# Side-chain swaps in a nanobody against a Legionellales secreted protein

The target was a secreted protein from Legionellales.

Target sequence: MKLKSLLFVCCLGLLTSAFAENRHFHPQANNPTAKAADAKSAAKSAKLPGYCEIEIINSSYDNVRVYGIFDDGTTLTPFNIYRYEGPHYVDLFYYGYCHAGMNLYIDTFSGYRIYSGYTYVNHTVQIVPYLTNKAKVEITAK

Starting nanobody, numbered sequentially: QVQLVESGGGLVQVGGSLRLSCVVSGSDFSKEFIGWYRQAPGKRREMVADISLNVNTDYAGSVKGRFTISRDNAKKTSYLQMNNVKPEDTGVYYCRLFYFGQYWGQGTQVTVSS

Here is the predicted structure of the unmutated complex.
């Protein structure tokens, strides 16, 4: 599958480590036997243009924690996005094809839920400041 | 009606151990994520640990290696084992169900003394 790759060949390893921590996968994303059902699905996925991910950007003053449930009912391993981090990505390619979306839940570190909803693939979830001491989420298609 | 009751708080000496419990009634406990949060006087409430449906755990950096979260779905109970406690662990500890519902316990005080 075509993935958006970094062009920084000279990154000395530091940037690749940071980006590796910022991309999150379904537990079965790299399971070779899981793709065996889907030569036809892999061919269909190869014909779809664009990315196969949800982008999450924390532009708020809070640290946040992301939870989710993939379309097959499997839970996303929760992860943090600290204030001023670069973008995080949830990869939706598993079982040999690109899935339409997933349920996402986003909390501040104090336990305030700022987002709950089905989020479509190739959309950006942007967490922005909202009123004093709060945050909200805005969703845009890529 | 969902109720969460924390217990096991109290006075503990620096370096000691304490086990907190959160008993849940009125929900499908097995379908919820469980979190423990704490709030020290004059500070914002902060996450301490959480545990998913599949028993994946995560911890705040300040408690990694010292605290352990667990759940017992048959007893509808979550535990927070606190080892090697420090003065900065003093605060009110809350349990939370938060994946599909949004429920908080009333809290249990932990005080770490030297």
């Amino acid at each position: 599958m075509k993935l958006k790759s970094l062009l920084f060949v000279c990154c000395l390893g530091l940037l690749t480590s940071a980006f590796a921590e910022n991309r999150h996968f379904h537990p079965q994303a790299n399971n070779p036997t899981a793709k065996a059902a889907d030569a036809k699905s892999a061919a269909k996925s190869a014909k779809l243009p664009g990315y196969c991910e949800i982008e999450i950007i924390n532009s708020s003053y809070d640290n946040v924690r992301v939870y989710g449930i993939f379309d097959d009912g499997t839970t996303l391993t929760p992860f943090n996005i600290y204030r001023y981090e670069g973008p995080h990505y949830v990869d939706l390619f598993y079982y040999g094809y690109c899935h339409a979306g997933m349920n996402l839940y986003i909390d501040t570190f104090s336990g305030y839920r700022i987002y709950s909803g089905y989020t479509y693939v190739n959309h950006t979830v942007q967490i922005v400041p909202y009123l004093t001491n709060k945050a909200k989420v805005e969703i845009t298609a890529k | 009606q969902v109720q969460l009751v924390e217990s096991g708080g109290g006075l503990v000496q620096v370096g000691g151990s304490l086990r907190l419990s959160c008993v849940v009634s009125g929900s499908d406990f097995s379908k919820e994520f469980i979190g423990w949060y704490r709030q020290a006087p004059g500070k914002r409430r902060e996450m301490v640990a959480d545990i998913s449906l599949n028993v994946n755990t995560d911890y705040a950096g300040s408690v990694k290696g010292r605290f352990t979260i667990s759940r017992d779905n048959a007893k509808k109970t979550s535990y927070l084992q606190m080892n090697n406690v420090k003065p900065e662990d003093t605060g009110v500890y809350y349990c939370r169900l938060f994946y599909f519902g949004q429920y908080w316990g009333q809290g249990t005080q932990v005080t770490v003394s030297s």

Every structure and outcome described here came from a model's prediction, not from an experiment.

## The CDR loops and the target's strands

The first design made the swaps Arg96Ser/Tyr99Leu in the binder's CDR3. Arg96 had formed a salt bridge with target Asp107 and a hydrogen bond to the Gly111 backbone, while Tyr99 had rested against target Ile69 and Tyr105. Binding after these swaps was predicted to be far weaker. The model could not place the binder reliably, perhaps because serine has neither arginine's reach nor its charge.

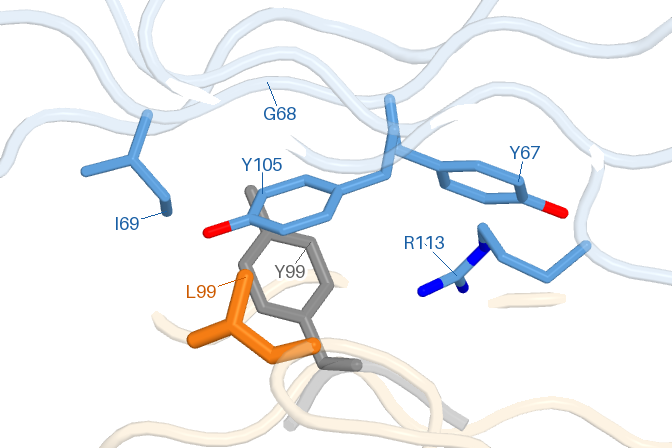
Tyr99Leu near target Ile69 and Tyr105, with the old side chain gray, the new one orange and target residues blue. In every panel, a dashed line is a polar contact in that particular model; some don't hold up in repeat predictions, and the text doesn't count them.

Phe33Ser/Asn54Leu replaced a CDR1 ring lying against target Tyr67 and Thr75, and a CDR2 amide hydrogen-bonded to that threonine. Applied to the starting binder, the pair yielded a much looser predicted complex. No dependable pose emerged, and the loss of either packing or the hydrogen bond could have been responsible.

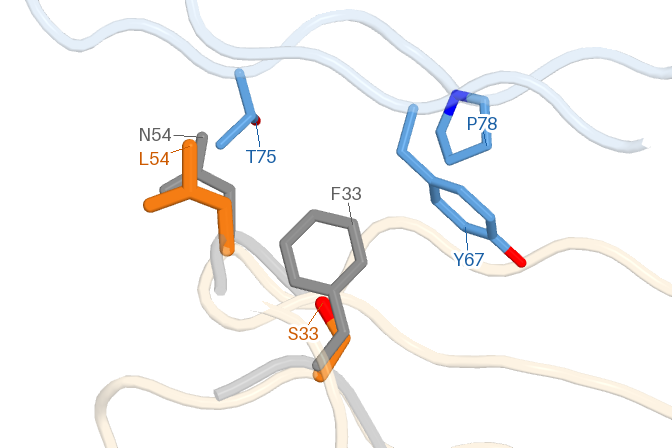
Phe33Ser/Asn54Leu with target Tyr67, Thr75 and Pro78.

Next came Phe33Tyr/Asp58Tyr/Arg96Thr/Phe98Trp. Both phenylalanines had touched target Tyr67, while Asp58 and Arg96 had paired with target Arg65 and Asp107, respectively. According to the model, the combination appeared to compromise binding. Its contacts were uncertain, and no single swap could be blamed.

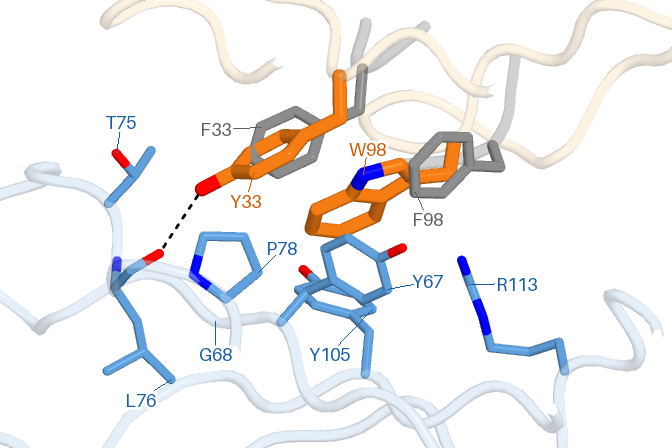
Phe33Tyr/Phe98Trp among target Tyr67, Thr75 and Arg113.

Asn56Tyr/Asp58Gln/Arg96Lys/Tyr99Arg altered the same two salt bridges, the ring against target Ile69, and an asparagine that grazed target Thr77. After these swaps, the binder was expected to lose affinity relative to the parent sequence. Its placement was unresolved, but keeping a positive charge at binder position 96 was evidently not enough in this combination.

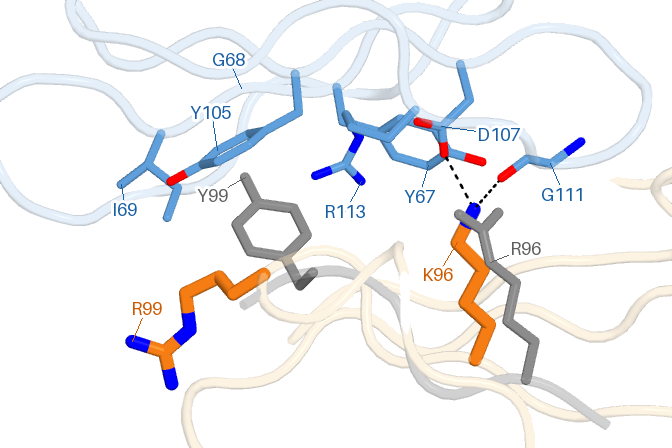
Arg96Lys/Tyr99Arg with target Ile69, Tyr105, Asp107 and Arg113.

Phe98Asp/Tyr99Val removed adjacent CDR3 rings that had covered target Tyr67, Ile69 and Tyr105. Compared with the parent sequence, this design showed a large loss of computed affinity. The new contacts could not be trusted, though a carboxylate may have been costly to bury where phenylalanine had sat.

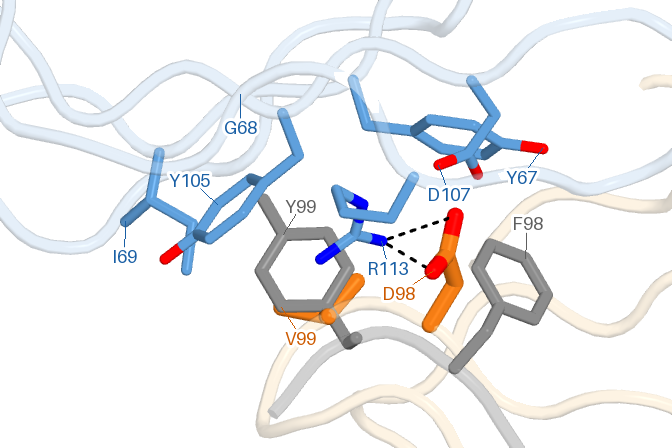
Phe98Asp/Tyr99Val beside target Tyr67, Ile69 and Tyr105.

Asn54Ser/Arg96Trp/Phe98Leu/Phe100Trp changed residues that had met target Thr75, Asp107, Tyr67 and, faintly, Ile69, in that order. Modelled binding afterward was far weaker. There was no convincing pose, but one plausible cost was that tryptophan could not replace arginine's salt bridge.

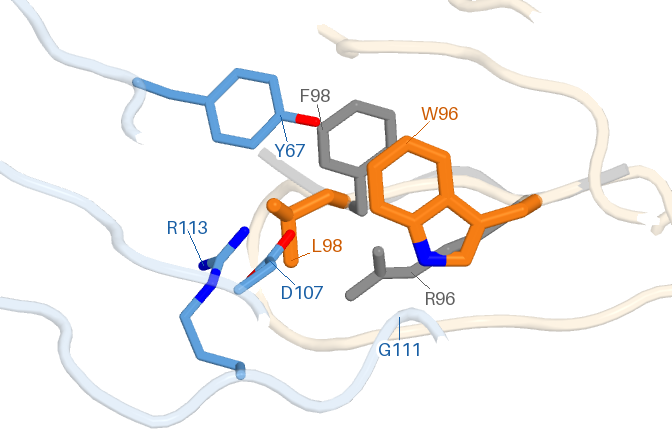
Arg96Trp/Phe98Leu laid onto the parent's pose, with target Tyr67, Asp107, Gly111 and Arg113.

Phe33Tyr/Asp50Ser/Asp58Tyr/Phe100Tyr added hydroxyls to two rings and removed both CDR2 acids paired with target Arg65. Asp50 had also hydrogen-bonded to target Tyr67. These swaps yielded a much looser binder in the prediction. The geometry was uncertain, but leaving the target's arginine without either acidic partner may have hurt.

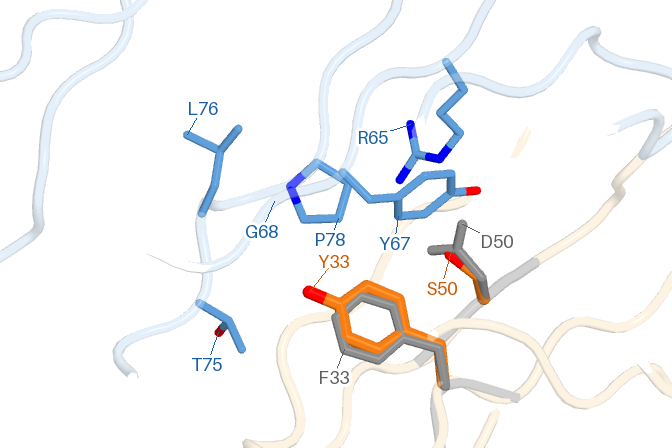
Phe33Tyr/Asp50Ser laid onto the parent's pose, with target Arg65, Tyr67 and Thr75.

Leu53Thr/Tyr99Asp put smaller, polar side chains where leucine had leaned on target Thr75 and tyrosine had hydrogen-bonded to the backbone of target Gly68 and Ile69. In the calculation, the pair appeared to weaken binding. Without a reliable pose, the contacts offered no explanation.

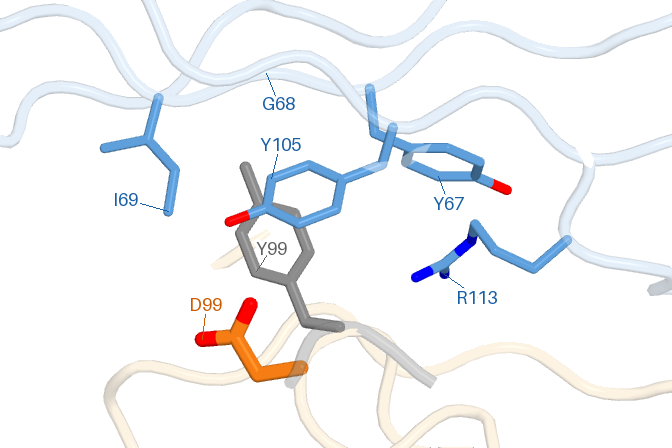
Tyr99Asp near target Gly68, Ile69 and Tyr105.

Phe98His changed only a ring that had pressed against target Tyr67. After this swap, the binder was expected to have lower affinity than the parent sequence, which was still the starting nanobody. Histidine's contacts were unresolved, but the isolated change suggested that this site preferred a nonpolar side chain to a polar ring.

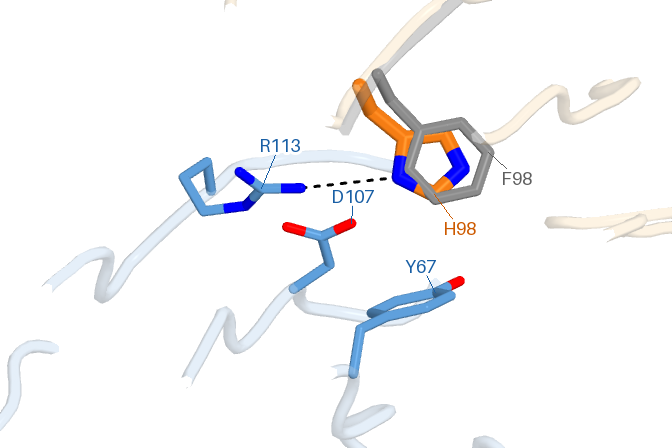
Phe98His with target Tyr67, Asp107 and Arg113.

## CDR2 and target Arg65

Asp58Phe replaced an acid that had lain against target Arg65 and formed a salt bridge with it. In comparison to the parent sequence, the binder showed a large gain in predicted affinity, and the swap was carried forward. Phe58 packed against target Arg65 and Asn80, while binder Phe33 gained contact with target Pro78, and binder Met47 with target Phe109. An aromatic face can lie favorably along arginine, and binder Asp50 still supplied a countercharge, so the second acid was probably dispensable.

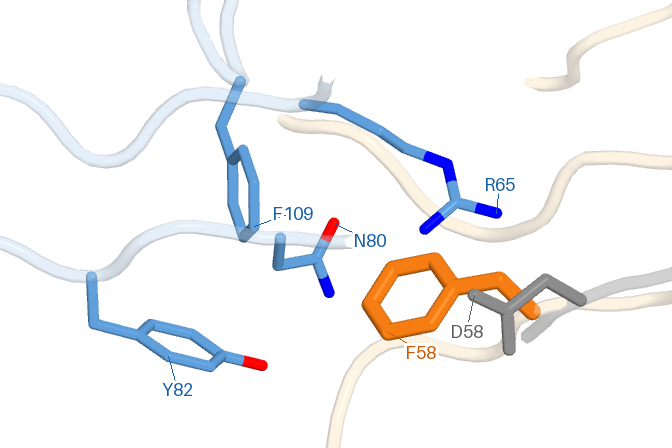
Asp58Phe with target Arg65, Asn80, Tyr82 and Phe109.

On this new parent, Asp50Glu/Leu53Phe/Phe58Leu/Arg96Lys changed both CDR2 partners of target Arg65, a leucine now just brushing target Thr75, and the partner of target Asp107. Predicted binding after these swaps was far weaker. The model settled on no clear pose. Since every charge was conserved, side-chain length and shape probably mattered.

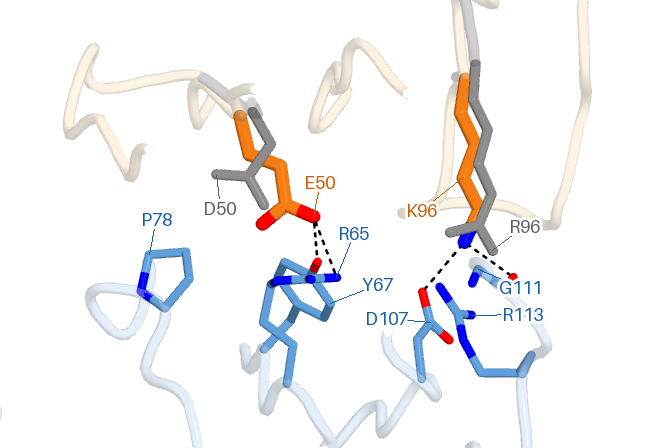
Asp50Glu/Arg96Lys with target Arg65, Tyr67, Asp107 and Gly111.

## Around target Tyr67, Ile69 and Tyr105

Tyr99Asn/Phe100Ser exchanged two rings resting on target Ile69 for small polar groups. Tyr99 had also contacted target Gly68, Thr75 and Tyr105. The pair yielded a tighter predicted binder, which became the parent sequence. Asn99 made a backbone hydrogen bond with target Arg113, and Ser100 only skimmed the surface. Binder Asp50 gained packing against target Tyr67 and binder Asn56 a hydrogen bond to target Thr77, although Phe33 lost contact with target Pro78. Smaller residues may have let the loops settle better, but neither swap was tested alone.

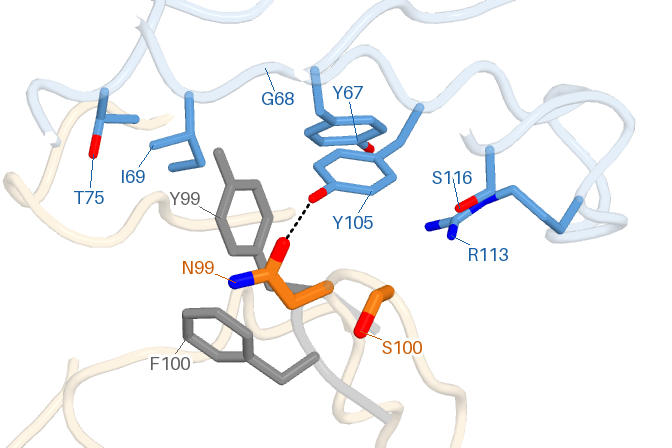
Tyr99Asn/Phe100Ser near target Ile69, Tyr105, Arg113 and Ser116.

Phe33Leu replaced the CDR1 ring against target Tyr67 and Thr75 with a branched aliphatic side chain. By the model's account, it appeared to compromise binding severely. The nanobody adopted a different pose, with Leu33 against target Phe109. Hydrophobicity alone seemed insufficient here, and a broad, flat ring may have helped hold the original orientation.

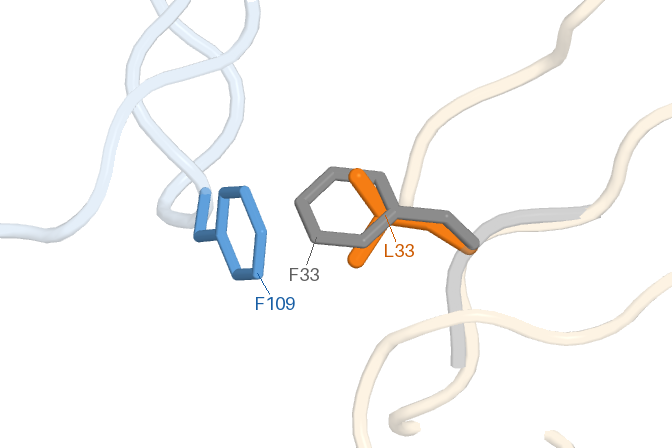
Phe33Leu with target Phe109, the parent binder laid onto the variant's pose.

Phe33Tyr/Phe58Tyr added a hydroxyl to the ring on target Tyr67 and Thr75 and another to the ring on target Arg65 and Asn80. Afterward, the binder was expected to show roughly the same affinity as the parent sequence, which was retained. Both tyrosines kept that packing, with Tyr33 hydrogen-bonding to the backbone of target Gly68 and Tyr58 to target Asn80. However, binder Asp50 and Ser52 lost packing against target Arg65 and Pro78, respectively. Those losses, or the cost of stripping water from the hydroxyls, may have offset the new bonds.

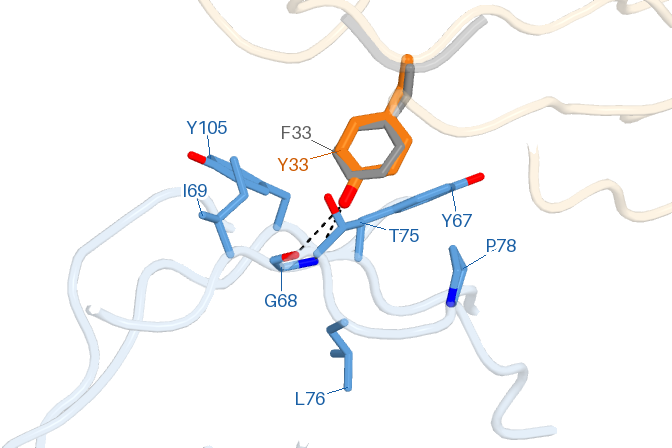
Phe33Tyr among target Tyr67, Gly68, Thr75 and Pro78.

Asp28Ile/Asn54Asp/Asn56Ser/Phe98Ile involved all three CDRs. Asp28 had made no lasting contact, Asn54 had grazed target Thr75, Asn56 had hydrogen-bonded to target Thr77, and Phe98 had rested on target Tyr67. Compared with the parent sequence, this binder gained computed affinity, and all four swaps were kept. Ile98 preserved the packing and regained a backbone hydrogen bond with target Arg113, seen earlier in the starting design. Binder Asp54 remained marginal, while Ile28 and Ser56 had no steady partners. Isoleucine may have suited position 98 as a compact nonpolar residue, but the contacts did not establish which swap helped.

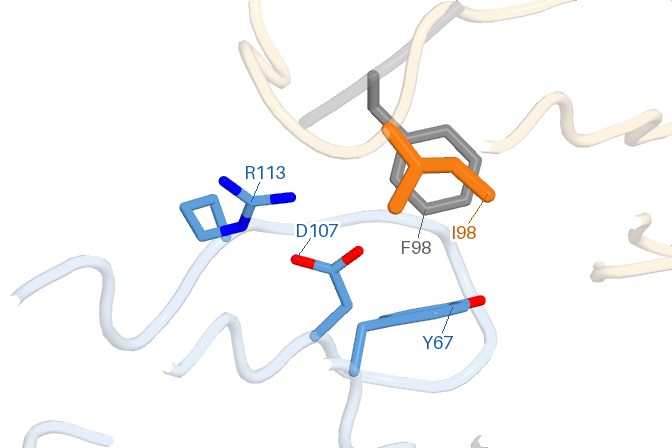
Phe98Ile with target Tyr67, Asp107 and Arg113.

## The whole interface

The best design carried Asp28Ile/Asn54Asp/Asn56Ser/Asp58Phe/Phe98Ile/Tyr99Asn/Phe100Ser. It had a confidently modelled interface and was predicted to bind far better than the starting nanobody.

Final sequence: QVQLVESGGGLVQVGGSLRLSCVVSGSIFSKEFIGWYRQAPGKRREMVADISLDVSTFYAGSVKGRFTISRDNAKKTSYLQMNNVKPEDTGVYYCRLINSGQYWGQGTQVTVSS

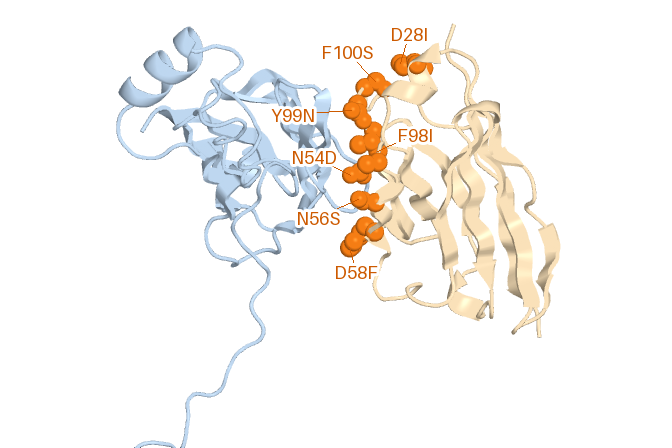
The final complex, with the target pale blue, the binder pale orange and side chains that differ from the start as orange spheres.

The predictions favored aromatic rings at binder position 33, against target Tyr67 and Thr75, and at position 58, against target Arg65 and Asn80. Phenylalanines and tyrosines served about equally when exchanged together. In CDR3, they favored a nonpolar residue at 98, followed by small polar residues at 99 and 100.

Every retained design kept binder Asp50 paired with target Arg65 and binder Arg96 with target Asp107, although neither was swapped alone. The untested framework also contributed contacts: binder Arg44 paired with target Asp62, while Tyr37, Arg45, Met47 and Trp104 met the target loop from Phe109 to Gly111.

The predictions argued against removing the ring at binder position 33, putting a polar or acidic side chain at 98 and, less certainly, altering Asp50 or Arg96, even with the charge preserved.